Side chains at the interface of a minibinder and an Agreia MmyB-like domain

The binder discussed here covered a mixed surface on its target, the MmyB-like transcription regulator ligand binding domain-containing protein from Agreia. That surface consisted mainly of a helix near the start of the chain, the neighbouring beta strands and the loops around them.

Target sequence: MHDDAASVRSRAALSDLLASWTTIPAFLCDRFFTVLASNAAAAALSQGFTEGTNLARFAFLEPDVDRGHANWHEASAQMAALLRESLDEHEPDSAVDTIVGELSVHSRDFSVAWADESRRATSRGIVPFDDSPVGRITCSYYMLTVPESDDDVLFIWQPVDEVSRSRLDELIERRRTSESN

Starting sequence of the 94-residue helical minibinder: DEQEIKIYILFSAFFFIVAIFSGQLDAARAVLDVLEEVVDEEQREEVREIKRIIFEEGDVEGGFDRAMDLFAELLEEYGLEEEYRKAARILFEN

All structures and changes in binding described here were predicted by computation, and none was observed in an experiment. Each mutant was made from the best design so far, called the parent, and compared with it.

The first mutant, F15L, was predicted to bind more weakly than the starting design. The swap replaced an aromatic ring in the binder's first helix with a smaller aliphatic side chain. Neither design could be placed reliably on the target, so no contacts explained the difference. Phe15 was kept.

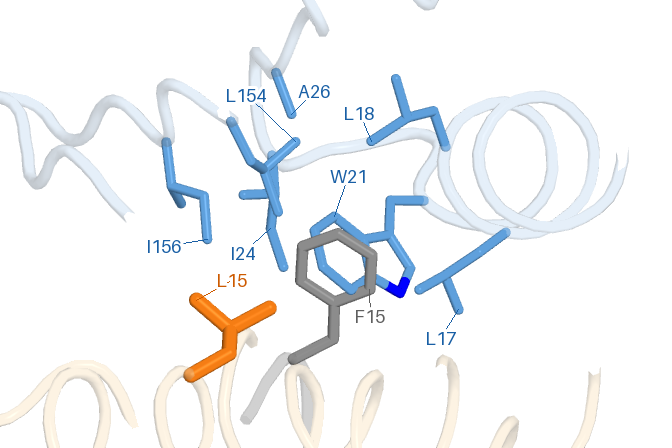
The F15L swap near target Leu17, Trp21, Leu154 and Ile156, with the old side chain in gray, the new one in orange and target residues in blue. Here and below, any dashes link polar atoms that lie close in one sampled model; the description keeps to bonds found in a majority of the models.

The double mutant D1S/S22Q was predicted to bind far more tightly. Unlike its parent, it had a well-defined position on the target. Ser1, at the binder's tip, only brushed target Arg9, while Gln22 in the first helix lay against target Ile24 and Gln158 and hydrogen-bonded to Arg165. Glutamine carries its polar group farther from the backbone than serine does, and that reach may have mattered, although the swaps were not tested separately. This mutant became the parent.

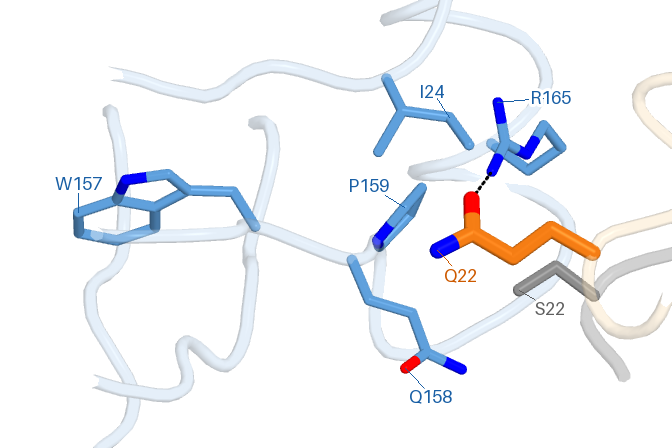
The S22Q swap with target Ile24, Trp157, Gln158 and Arg165.

With Q24K, predicted affinity was much lower. In the parent, Gln24 sat in the loop after the first helix, hydrogen-bonding to target Thr23 and resting against target Ile24. The mutant had no dependable binding position. Lysine cannot accept a hydrogen bond as an amide can, and its positive charge may have been unwelcome near target Arg165.

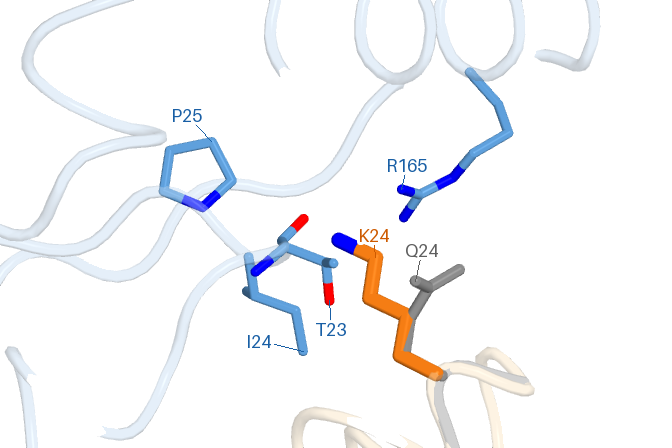
The Q24K mutant overlaid on the parent's pose, with target Thr23, Ile24 and Arg165.

E83V made a much poorer predicted binder. Glu83, in the binder's fifth helix, had leaned on target Pro147, and with valine the arrangement of the complex became uncertain. Charged residues can pack through their methylene groups, so a more hydrophobic replacement need not pack better. Valine's shorter reach and lower helix propensity were both plausible causes.

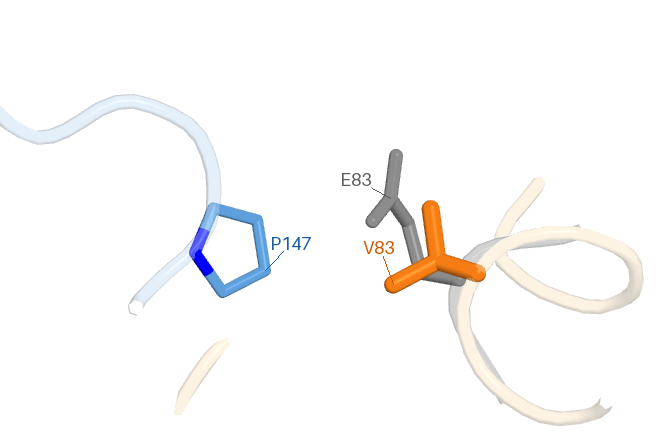
The E83V swap beside target Pro147.

The A19W swap was predicted to impair binding severely. Ala19 in the first helix had made only glancing contact with target Trp21 and Ile24, and the tryptophan mutant could not be placed with confidence. A light contact does not imply an empty pocket, and there was probably too little room for an indole ring.

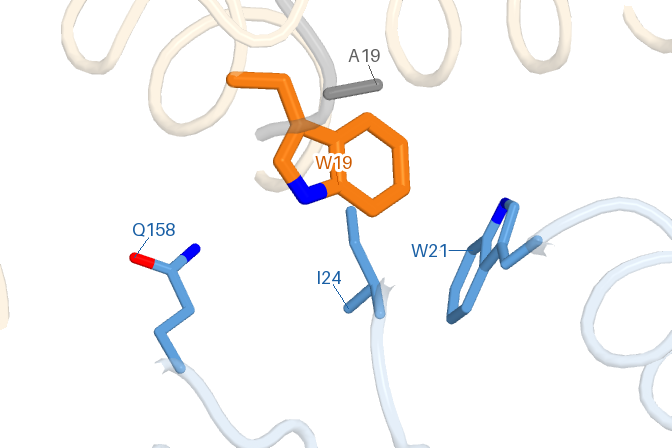
The A19W swap with target Trp21, Ile24 and Gln158.

For F11Y/A19I, predicted affinity was far below the parent's. Phe11, in the middle of the first helix, had nestled among target Leu14, Leu144, Val146, Pro147 and Leu154. The mutant gave no reliable complex. Tyrosine would bring a hydroxyl into these nonpolar surroundings, and isoleucine would add bulk where Ala19 had just reached the target. Either or both could have been responsible.

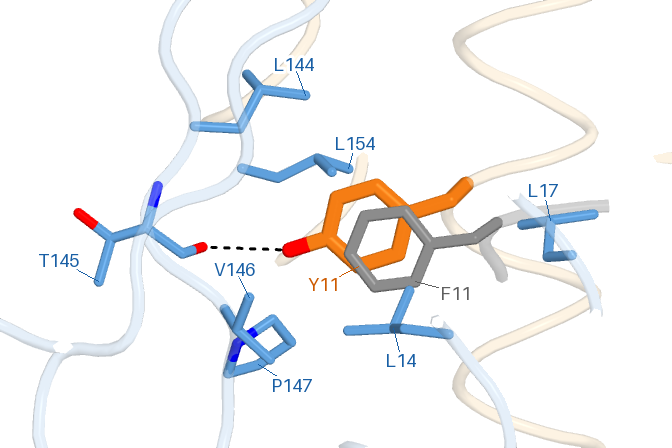
The F11Y swap among target Leu14, Leu144, Val146, Pro147 and Leu154.

F11Q/A87F was predicted to bind much more weakly, and its position on the target was unresolved. Glutamine put a polar amide in place of the ring that had filled the hydrophobic patch. In the fifth helix, a large ring replaced Ala87, which had just grazed target Leu144. Lost packing and new crowding were both possible, and this mutant could not distinguish them.

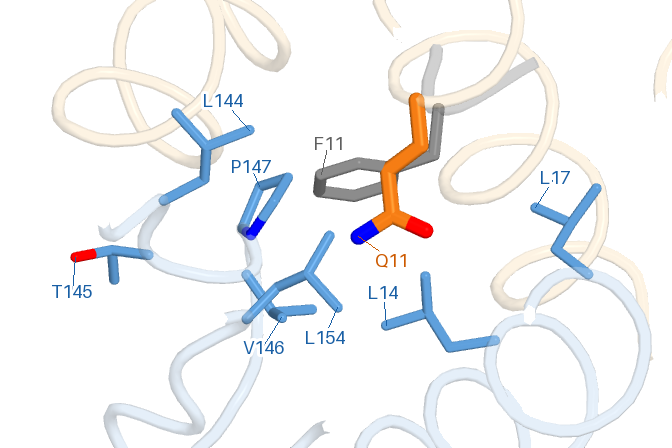
The F11Q swap overlaid on the parent's pose, with target Leu14, Leu144, Val146, Pro147 and Leu154.

The pair Q3L/I90N gave a far poorer predicted binder. Gln3, early in the first helix, had touched target Ala6 and hydrogen-bonded to Ser10, while Ile90 in the fifth helix had rested on target Ser123, Tyr142 and Leu144. No convincing complex remained. Leucine has no side-chain group for that hydrogen bond, and asparagine offers little nonpolar surface, so either swap may have contributed.

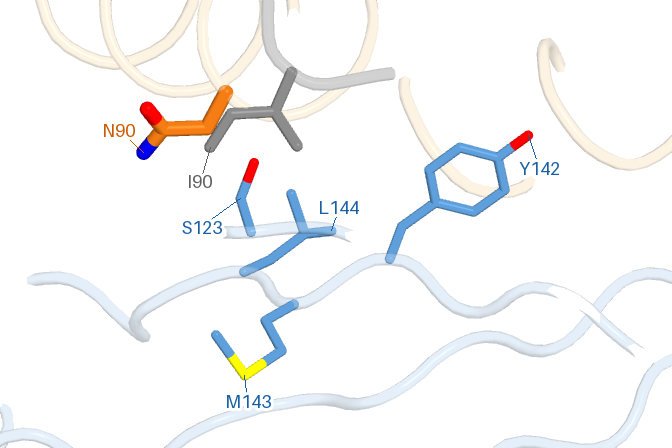
The I90N swap with target Ser123, Tyr142, Met143 and Leu144.

I90F, made alone, was predicted to impair binding greatly. Isoleucine's contacts with the target's strand and adjacent loop gave way to an uncertain placement of the whole binder. Since phenylalanine is also hydrophobic, the result suggested that size and shape mattered at binder position 90, where a compact branched side chain fitted better than a flat ring.

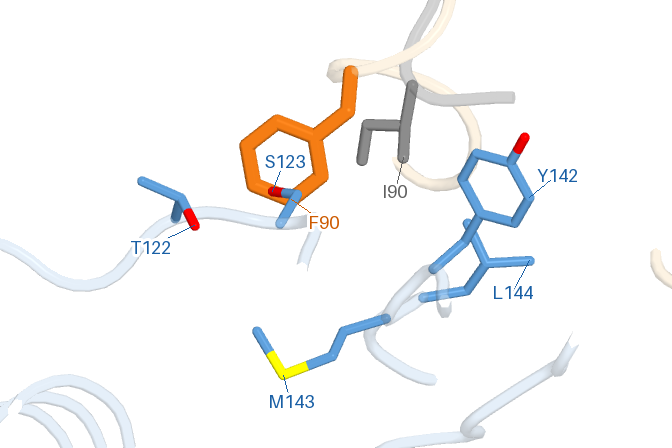
The I90F mutant overlaid on the parent's pose, with target Ser123, Tyr142, Met143 and Leu144.

Predicted affinity was also much lower for F11M. The parent's ring had bridged the target's helix, strands and loop, whereas the methionine mutant found no settled position. Methionine is nonpolar but slender and flexible, and it probably could not fill the same space. Together with the tyrosine and glutamine mutants, this single swap pointed to a specific preference for phenylalanine.

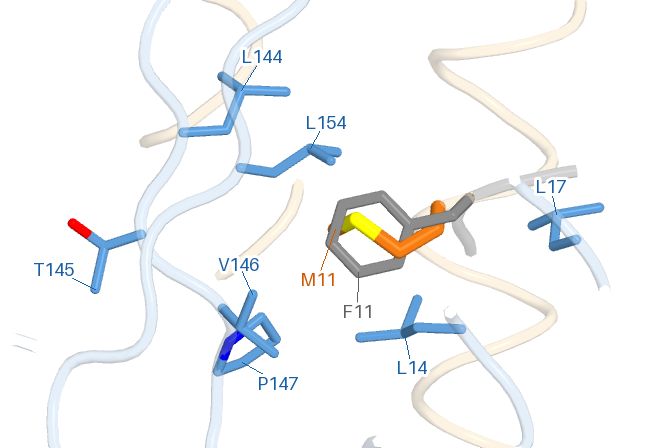
The F11M swap among target Leu14, Leu144, Val146, Pro147 and Leu154.

The Y8V mutant was predicted to bind far more weakly. Tyr8 in the first helix had lain along target Ala13, Asp16 and Leu17 and formed a hydrogen bond with Asp16. With valine, no trustworthy interface emerged. Tyrosine suits the border of a hydrophobic patch because it combines a broad ring with a polar tip, and valine's lack of both likely accounted for the loss.

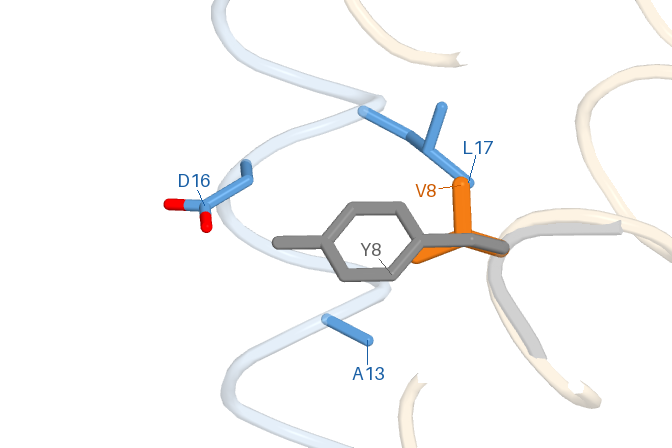
The Y8V mutant overlaid on the parent's pose, with target Ala13, Asp16 and Leu17.

V18L was a poorer predicted binder. Val18 in the first helix had sat against target Trp21, but leucine only skimmed target Ile24, Ile156 and Gln158. Packing was also lost between binder Tyr8 and target Asp16, binder Phe15 and target Leu18, and binder Gln24 and target Ile24. One extra carbon seemed enough to shift the fit along much of the helix.

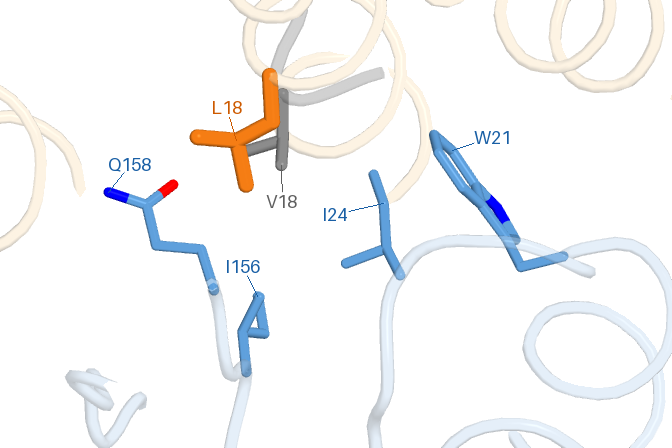
The V18L swap with target Trp21, Ile24, Ile156 and Gln158.

Together, the swaps I7P/L91F lowered predicted affinity sharply. Ile7 in the first helix had contacted target Ser10, Ala13, Leu14 and Pro147, and Leu91 in the fifth had met target Tyr142. The mutant could not be positioned reliably. Proline lacks the backbone hydrogen used in helical hydrogen bonding and may have distorted the first helix, but crowding by Phe91 could not be excluded.

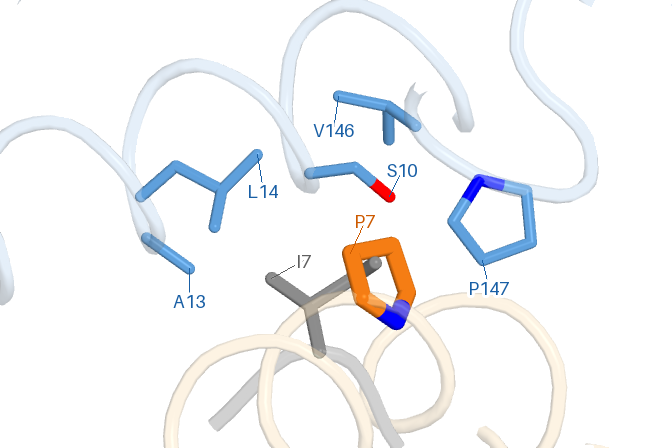
The I7P swap with target Ser10, Ala13, Leu14 and Pro147.

Q24L was predicted to bind more weakly. Leucine in this binder loop kept the contact with target Ile24 but lost the hydrogen bond to Thr23. Packing alone apparently did only part of glutamine's job, though neutral leucine was tolerated better than lysine had been. The parent was still D1S/S22Q.

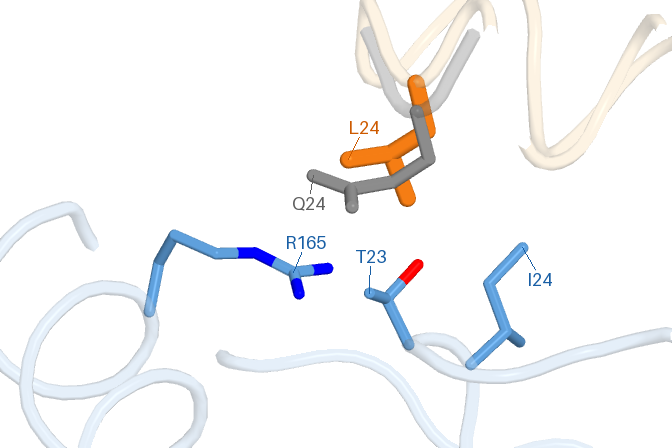
The Q24L swap with target Thr23, Ile24 and Arg165.

F14L was predicted to improve binding greatly. Phe14 in the binder's first helix had made no consistent contact with the target, and leucine only lightly touched target Leu144. Meanwhile, that target residue gained packing from binder Ala87 and lost it from binder Phe11. These modest changes did not explain so large an effect. Possibly the smaller side chain let the first and fifth helices settle better against the target. The swap was carried forward into the new parent.

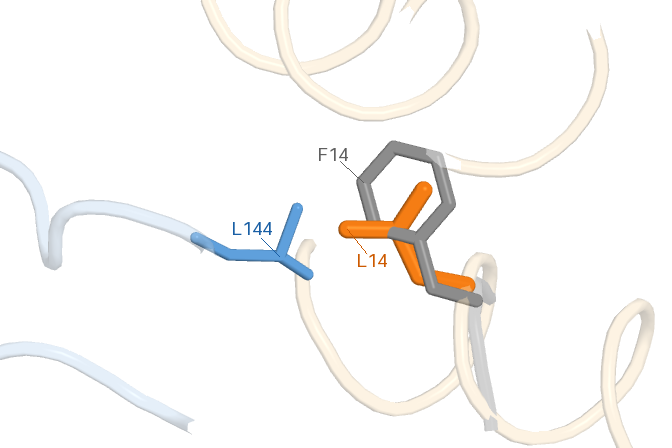
The F14L swap beside target Leu144.

Adding A87N gave a better predicted binder. Asparagine in the fifth helix retained alanine's packing against target Leu144 and added hydrogen bonds to both the backbone and the side chain of target Thr145. A short amide is well suited to pairing with exposed polar groups on a strand, which probably underlay the gain. Elsewhere, binder Phe11 regained target Leu144, binder Lys86 met target Thr145 and binder Ile90 met target Met143, while binder Phe15 lost target Leu18. This mutant became the parent.

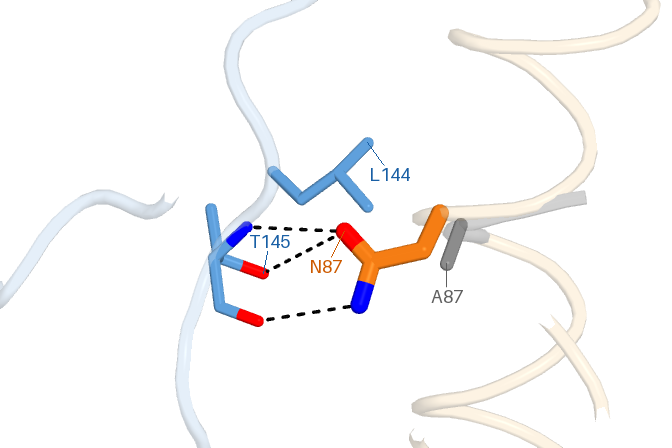
The A87N swap with target Leu144 and Thr145.

With L10A, predicted affinity was lower. Leu10 in the first helix had pressed against target Pro147, which alanine scarcely reached, and the hydrogen bond from binder Tyr8 to target Asp16 also disappeared. Leucine's hold on the target loop may have helped steady the helix, and Leu10 was retained.

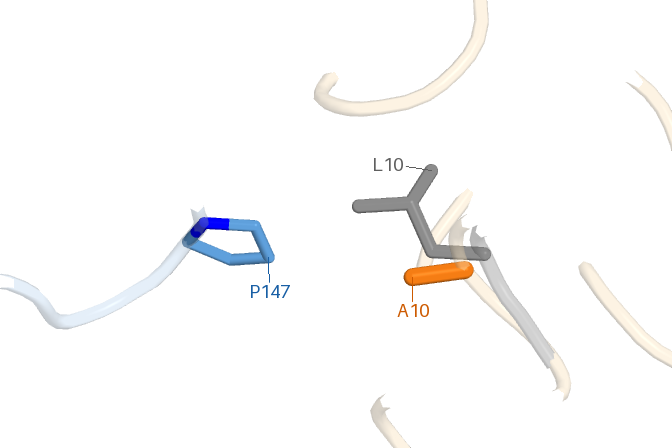
The L10A swap beside target Pro147.

The best design overall was D1S/F14L/S22Q/A87N, which had a confidently modelled interface and was predicted to bind far more tightly than the starting design.

Its sequence: SEQEIKIYILFSALFFIVAIFQGQLDAARAVLDVLEEVVDEEQREEVREIKRIIFEEGDVEGGFDRAMDLFAELLEEYGLEEEYRKNARILFEN

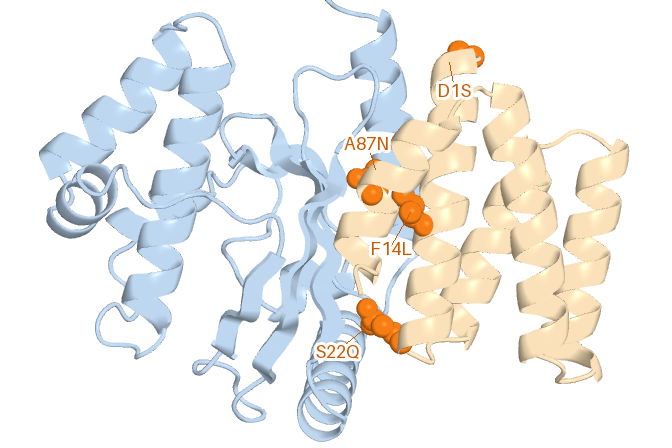
The whole final complex, with the target in pale blue, the binder in pale orange and the side chains that differ from the start as orange spheres.

Taken together, the predictions favored a binder whose first helix laid closely fitted nonpolar side chains on the target. Phe11 occupied the patch around target Leu14, Leu144 and Leu154, with binder Ile7 and Phe15 on either side. Binder Leu10 covered target Pro147, and binder Val18 met target Trp21. Leucine was preferred to phenylalanine at binder position 14, despite little direct contact. The fifth helix supplied a second contact surface, with Glu83 against target Pro147 and the aliphatic Ile90 and Leu91 against target Tyr142 and Leu144.

Around this core, the predictions favored neutral polar side chains of the length needed to form hydrogen bonds: binder Tyr8 to target Asp16, Gln22 to target Arg165 and the backbone of Trp157, Gln24 to target Thr23, and Asn87 to target Thr145. They disfavored extra bulk at binder positions 18, 19 and 90, smaller side chains at 8, 10, 15 and 83, lysine or leucine at 24, and every replacement tried for Phe11, even a hydrophobic one.